The target is a KTSC domain-containing protein from a Saprospiraceae bacterium, possibly a single domain of it. The site combines a helical face with neighboring strands and loops, and the binder is a 117-residue nanobody.

Target sequence: MRHIGNIPHKNLVINVFKNDNKYILKVEIGPFEQVYKFLESDKIKGFQDIENLVNLEFTDSAFAIFDKMNAEYKKLII

Starting nanobody: QVQLVESGGGLVQAGGSLRLSCAASGITFDNYELAWYRQDPGKQRALVARIGISGSTTYDDSVKGRFTISRDNAKNTVHLQMNSLKPEDTAVYYCNAYDLRTMRDYWGQGTQVTVSS

Predicted complex (target, then binder):
Amino acid sequence: MRHIGNIPHKNLVINVFKNDNKYILKVEIGPFEQVYKFLESDKIKGFQDIENLVNLEFTDSAFAIFDKMNAEYKKLII
Amino acid sequence: QVQLVESGGGLVQAGGSLRLSCAASGITFDNYELAWYRQDPGKQRALVARIGISGSTTYDDSVKGRFTISRDNAKNTVHLQMNSLKPEDTAVYYCNAYDLRTMRDYWGQGTQVTVSS
């Protein structure tokens, strides 16, 4: 698996990797991680194509998922 | 140094309204889960309302439909609109900010809400 880039963000750690015919987008905050895998295709051919997917709508949705992960995490550690 | 400062508490008659505010210094709220807790004498703090980074909200069942939590990241504030107040809502209310990145909590000093019948 090869690291092909970082997408700067104020509050999230966002990295892109390539493994065989897949692009791997990792989005992290604290103890939580979301991983999205994209098959190489006419629309997904490199880092820039993944970077274009990571817009405000995507990051807002990522925070909503992290909020829910955090709610479940807090139940586990009470 | 992080400080959370609550305001807007006080004495109000049943059926009335109050708006609690919490302002932060030393942190910015944009990556924090924000909440209001209440504390009754001799009891642990209990969640009243929570608002996530995304703006998603959770309310204790006793306040649903009466209280609204909101956040303003640009002004670094969180608010609790308290409507249709009941004597049972009397408590000390605390602002809480939870950093998802570090799992660290910050707390305000509390503001008294007293609802007379």

All structures and binding outcomes here are computed, not measured. Numbering runs sequentially along each chain rather than by an antibody scheme, and mutations are always in the binder.

At the start, D30 and N31 of CDR1 meet the target's K10 and N11, while E33 engages target N70 and K74. In CDR2, I53 and S54 lie against target F63, A64 and D67. In CDR3, Y98, L100, R101 and M103 reach target I29, P31, N70, Y73 and K74.

Entry — G52P with I53L, binder against the target: a large predicted regression from the starting design. G52 grazed target D67, and I53 met target F63 while hydrogen-bonding to D67 through its backbone. The variant cannot be placed reliably, perhaps because proline restricts a CDR2 conformation that glycine allows.

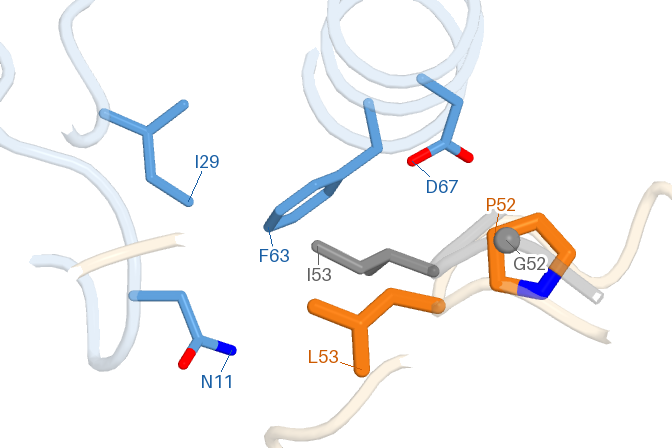
G52P and I53L near target F63 and D67, with old side chains gray, new ones orange and target residues blue. In every panel, a dashed line is a polar contact in that particular model; the text follows the consensus of the predictions, so the two can differ.

With I53L, S54A, S56A and Y98N applied, binding is presumably reduced. L53 keeps the isoleucine's contacts, but A54 loses the serine's hydrogen bonds to target D67, and A56 loses a faint contact there. N98 trades contact with target K74 for a hydrogen bond to N70. The missing hydroxyl at 54 and ring at 98 are both plausible costs.

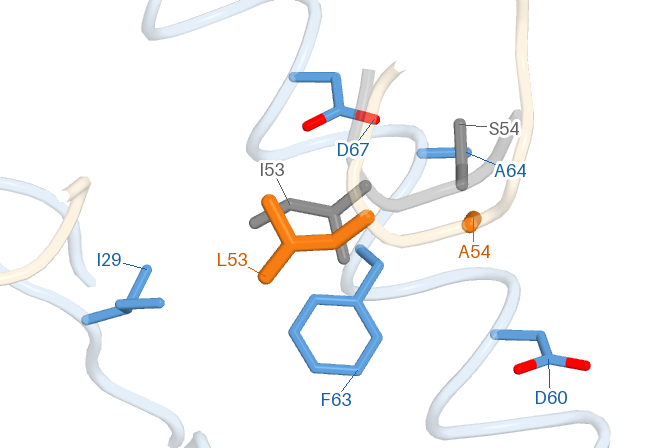
S54A and I53L near target F63, A64 and D67.

According to the prediction, D30L, G52L and Y98E make the binder much worse at holding the target. No dependable complex emerges. Leucine cannot reproduce D30's salt bridge to target K10, and glutamate, though opposite in charge to target K74, lacks the ring that lay against it.

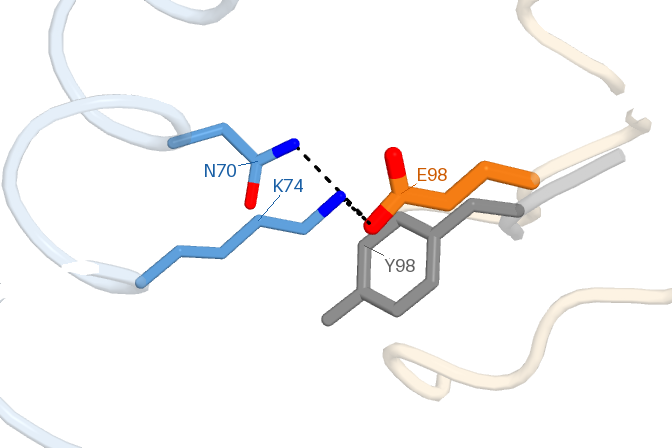
Y98E near target N70 and K74.

Entry — S54N, Y98R and R101L: a large predicted regression. The binding geometry becomes uncertain, so the new contacts are unknown. Arginine at 98 would bring positive charge toward target K74, while the other mutations alter residues that met target D67 and I29.

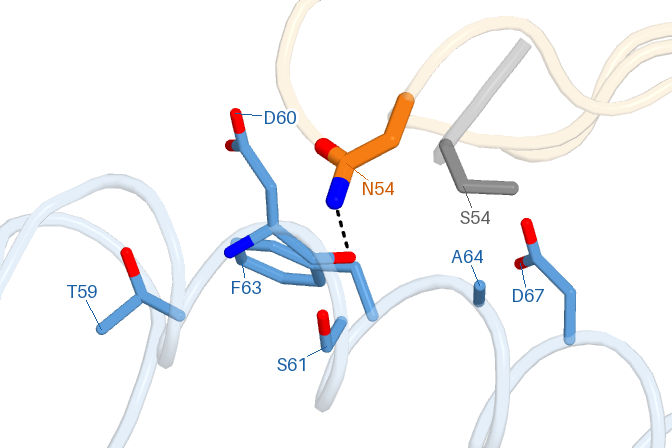
S54N near target F63, A64 and D67.

With N31V and M103L applied, binding is presumably enhanced. In CDR1, N31 touched only target N11, whereas V31 also reaches I29 and F63, a hydrophobic patch suited to valine. L103 keeps the methionine's contacts with target P31 and Y73. Although S54 slips off target F63 and L100 off I29, both mutations carry forward as the best design so far.

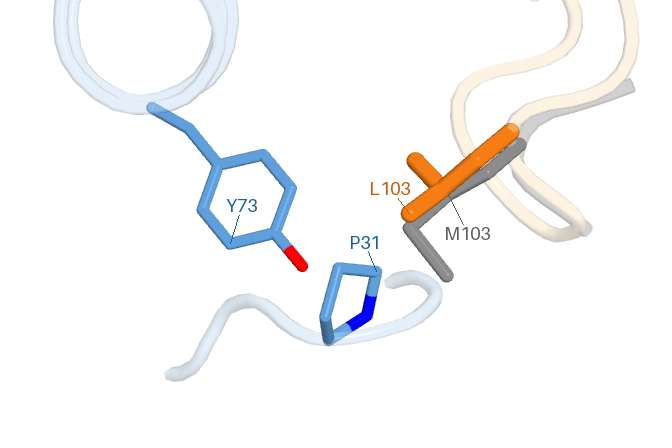
M103L near target P31 and Y73.

According to the prediction, V31P and G52R make the binder much worse at holding the target. The proline only brushes target N11, giving up I29 and F63. R52 gains a salt bridge to target D67 and L100 gains hydrophobic contacts, but the hydrogen bonds from E33 to target N70 and from I53 to D67 disappear. The new charge pair does not appear to repay these losses.

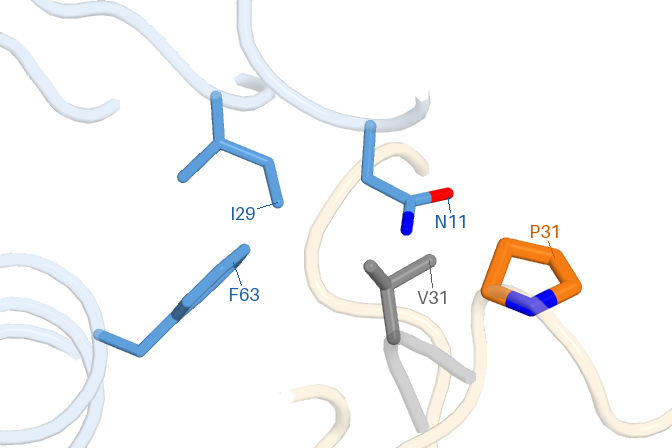
V31P near target N11, I29 and F63.

Entry — S56T, Y98F, L100I and R101Y: a large predicted regression from the best design so far. Three mutations fall on CDR3 residues that met target K74, N70 and I29. Most of the swaps look conservative, yet no trustworthy arrangement results, leaving the cause unresolved.

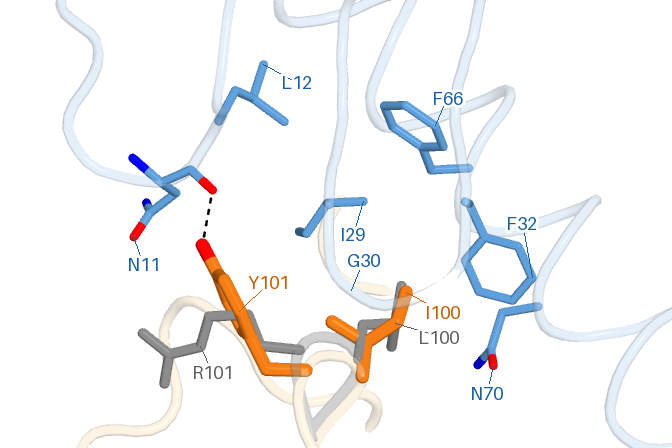
L100I and R101Y near target I29, F32, F66 and N70.

With G52Y and I53V applied, binding is presumably reduced. Y52 presses against target D67, which glycine scarcely reached, and V53 retains the F63 contact and backbone hydrogen bond. The contacts do not explain the decline, though loop strain or the smaller side chain at 53 could contribute.

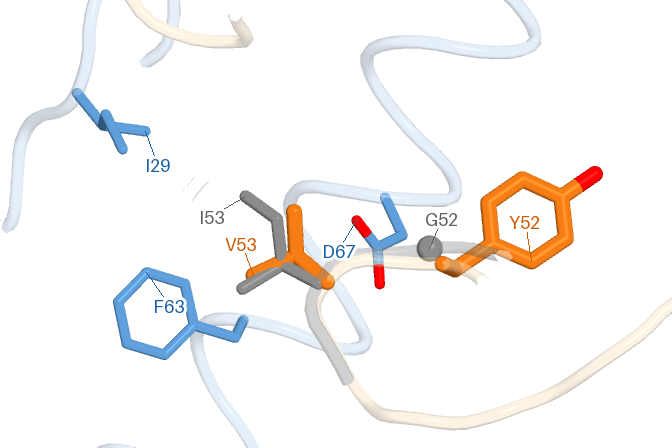
I53V and G52Y near target I29, F63 and D67.

According to the prediction, V31Q and I53R make the binder much worse at holding the target. Q31 loses target I29 and F63 and only skims N11. R53 keeps the old contacts but sets a charged side chain beside target F63. Both replace hydrophobic residues with polar ones, which probably suits this patch poorly.

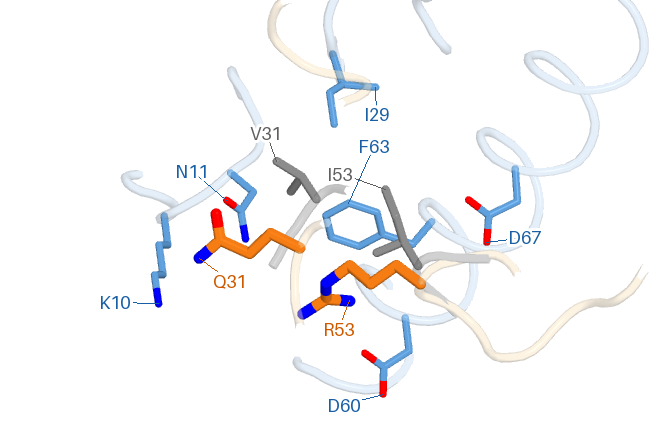
I53R and V31Q near target N11, I29, F63 and D67.

Entry — D30E, Y98W and D105E: a predicted improvement on the best design so far. The longer E30 keeps the salt bridge to target K10, lies closer along that lysine and hydrogen-bonds to N11. W98 stays against target K74 and adds a hydrogen bond to N70, presumably through its indole NH. Position 105 remains away from the target. All three carry forward, with 30 and 98 the likelier contributors.

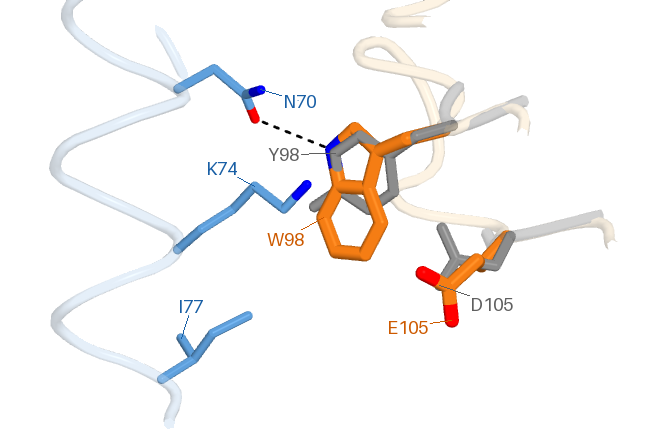
Y98W and D105E, with target N70, K74 and I77.

With Y32N, L34M, S56A and R104E applied, binding is presumably enhanced. Position 56 just grazes target D67 before and after, and the others make no lasting contact with the target. Direct contacts therefore do not explain the gain, which might reflect loop shape or overall charge. All four carry forward.

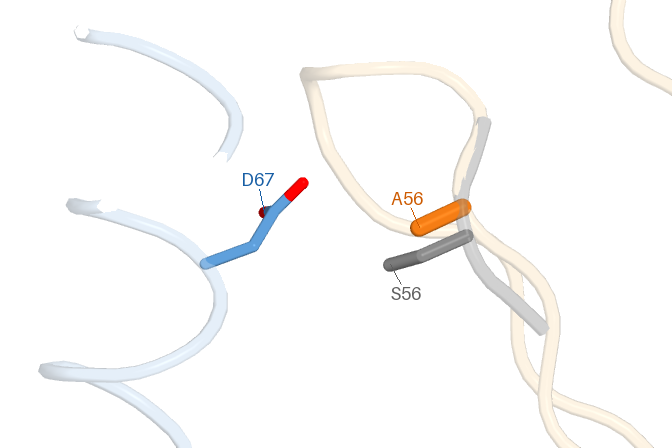
S56A near target D67.

According to the prediction, I53M, A56P and L100Y make the binder much worse at holding the target. M53 adds target I29 and P56 closes in on D67. L100, by now nestled against target F32, F66 and N70, becomes a tyrosine that leaves both phenylalanines, touches I29 and hydrogen-bonds to D67. Losing that hydrophobic fit may outweigh the additions.

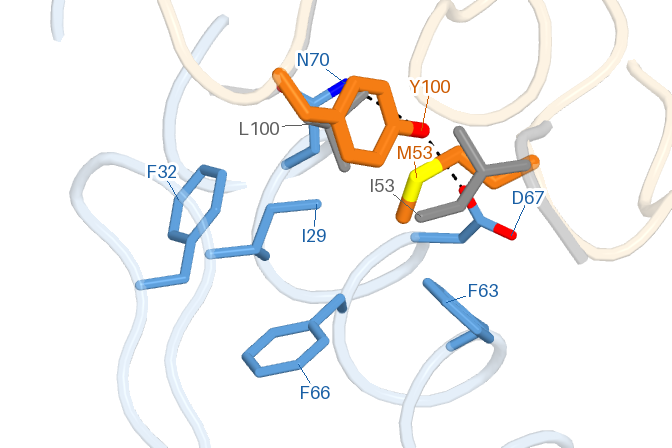
L100Y and I53M near target F32, F63, F66, D67 and N70.

Entry — T28K, G52A, L100I and L103I: a predicted regression. K28 gains hydrogen bonds to target N11 and the K10 backbone, and A52 meets D67 more fully. Both isoleucines keep the leucines' contacts, with I100 adding target I29. However, E33 loses its hydrogen bond to target N70, hinting at an unfavorable shift of the interface.

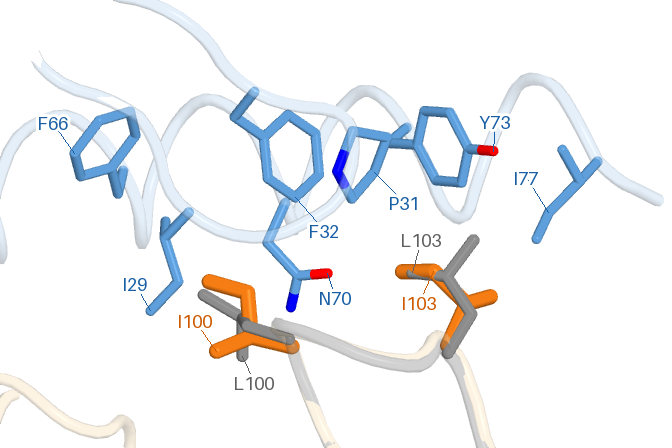
L100I and L103I near target P31, F32, F66 and Y73.

With E30D, E33M, G52D and I53T applied, binding is presumably much reduced. D30 still pairs with target K10, but M33 forfeits both the K74 salt bridge and the N70 hydrogen bond. D52 puts negative charge beside target D67, and T53 exchanges F63 for further contact with D67. Lost pairing, repulsion and lost hydrophobic contact could all contribute.

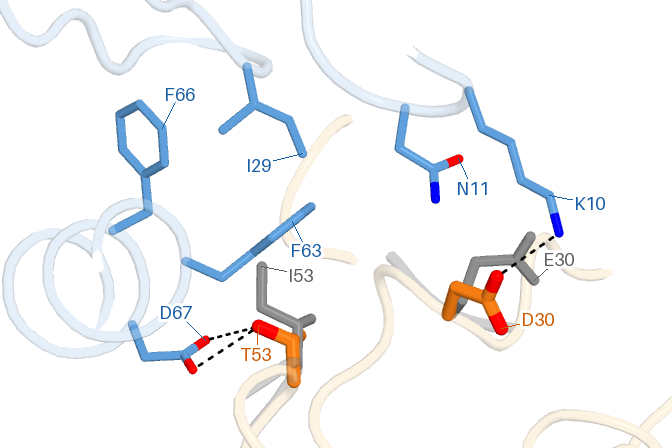
I53T and E30D near target K10, F63 and D67.

According to the prediction, S54P, W98Y, L100V and R101K make the binder much worse at holding the target. P54 has neither the hydroxyl nor the backbone NH to donate hydrogen bonds to target D67. Y98 loses the tryptophan's bond to target N70 and its contact with I77, and the shorter V100 no longer reaches F66. K101's closer contact with target I29 does not seem to compensate.

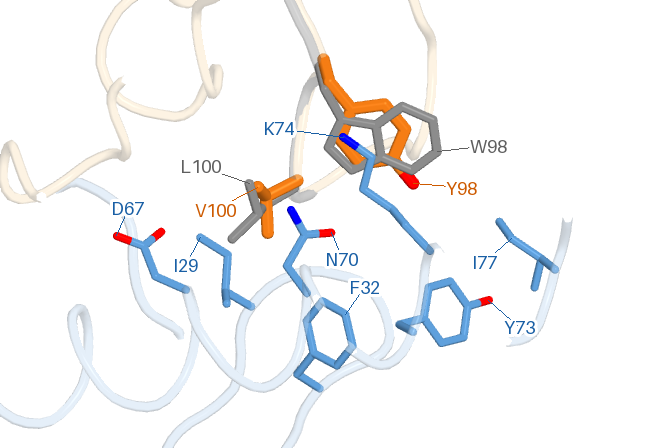
L100V and W98Y near target F32, N70, K74 and I77.

Entry — T28N, R101E and E104A: essentially no predicted change from the best design so far. N28 and E30 gain hydrogen bonds to target N11, and position 104 stays clear of the target. Position 101 skims target I29, G30 and P31 with either charge, suggesting a tolerant edge. These mutations are not kept.

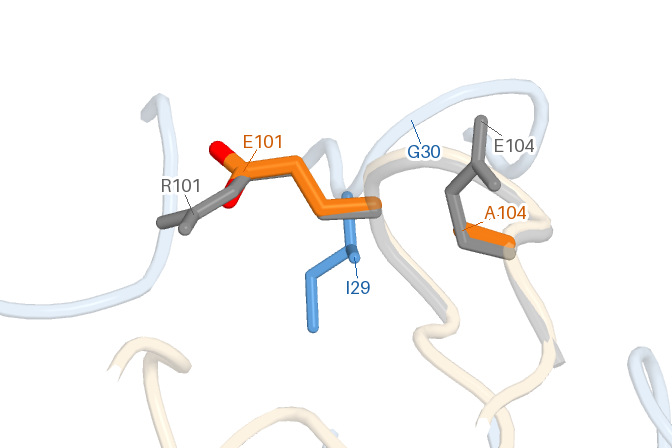
R101E and E104A, with target I29 and G30.

With I53L and L100E applied, binding is presumably reduced. L53 again preserves the contacts with target F63 and D67. E100 gives up target F32 and F66 and brings its carboxylate close to D67, making it the likelier cause.

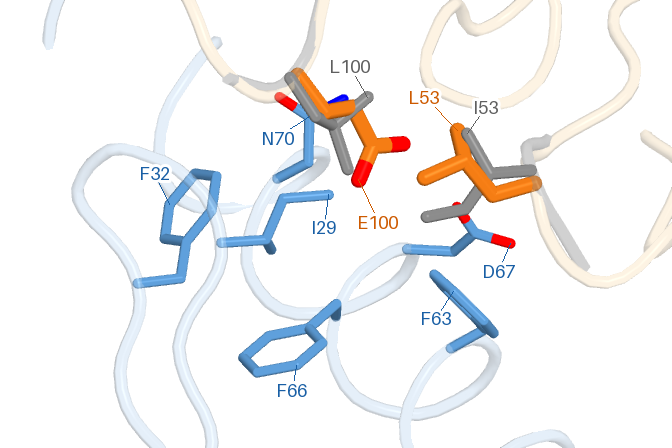
L100E and I53L near target F32, F63, F66 and D67.

According to the prediction, T28N, E33K, G55D and W98K make the binder much worse at holding the target. The variant finds no credible placement. Lysines replace two partners of target K74, and aspartate replaces a glycine beside target D67, so repulsion at both places is plausible.

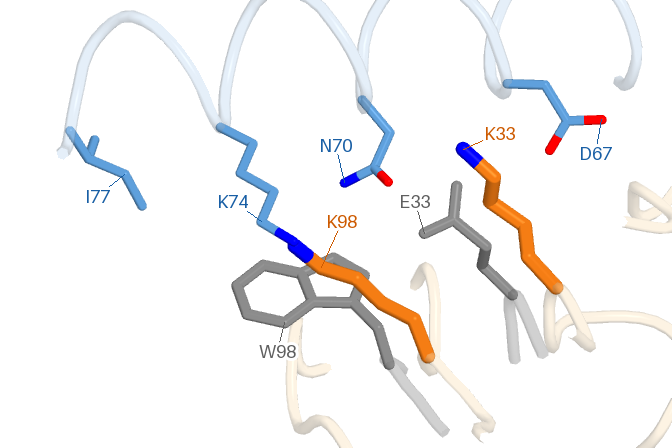
W98K and E33K near target N70, K74 and I77.

Entry — G52L, I53V and S54Y: a large predicted regression. L52 leans on target D67, and V53 keeps its contacts. Y54 reaches target D60 and retains the backbone bond to D67 but loses the serine's side-chain bond, while L100 slips off target F32. Extra bulk in CDR2 may displace the binder.

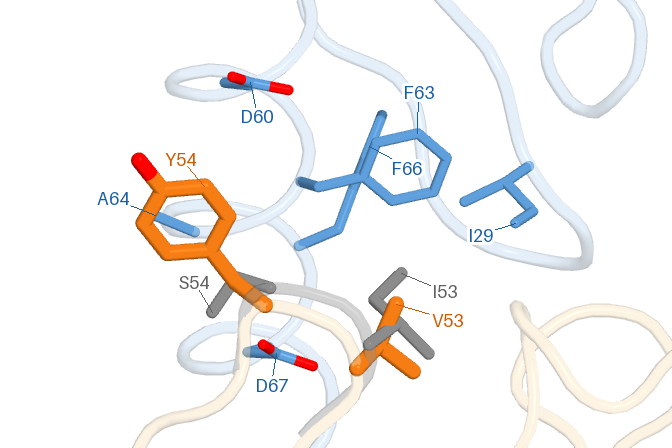
S54Y and I53V near target D60, F63, A64 and D67.

The best design overall carries D30E, N31V, Y32N, L34M, S56A, Y98W, M103L, R104E and D105E. It is predicted to bind far better than the start, with a confidently modelled interface.

Final nanobody: QVQLVESGGGLVQAGGSLRLSCAASGITFEVNEMAWYRQDPGKQRALVARIGISGATTYDDSVKGRFTISRDNAKNTVHLQMNSLKPEDTAVYYCNAWDLRTLEEYWGQGTQVTVSS

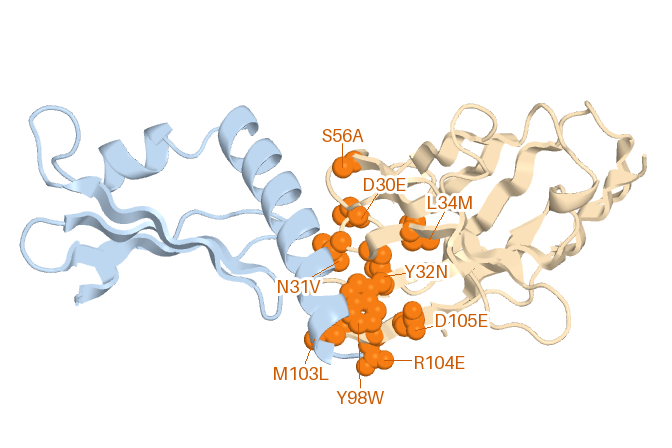
The final complex, with the target pale blue, the binder pale orange and side chains that differ from the start as orange spheres.

Because mutations always came in groups, individual preferences remain inferences. The predictions favor hydrophobic side chains for the target's nonpolar patches: V31 by target N11 and I29, I53 on F63, L100 against F32 and F66, and L103 on P31 and Y73. They favor acidic residues opposite the target's lysines, E30 for K10 and E33 for K74, with E33 also bonding to N70. W98 offers a broad ring for target K74 and I77 and a donor for N70. In CDR2, they favor glycine at 52 and serine at 54, with the backbone at 53 and 54 and the serine hydroxyl all bonding to target D67.

The predictions disfavor bulk or proline at 52 and 54, polar residues at 31 and 53, negative charge near target D67 and positive charge near target K74. Even mild swaps at 53 and 100 appear only in variants predicted to bind less well, and added contacts do not seem to repay the loss of these central interactions.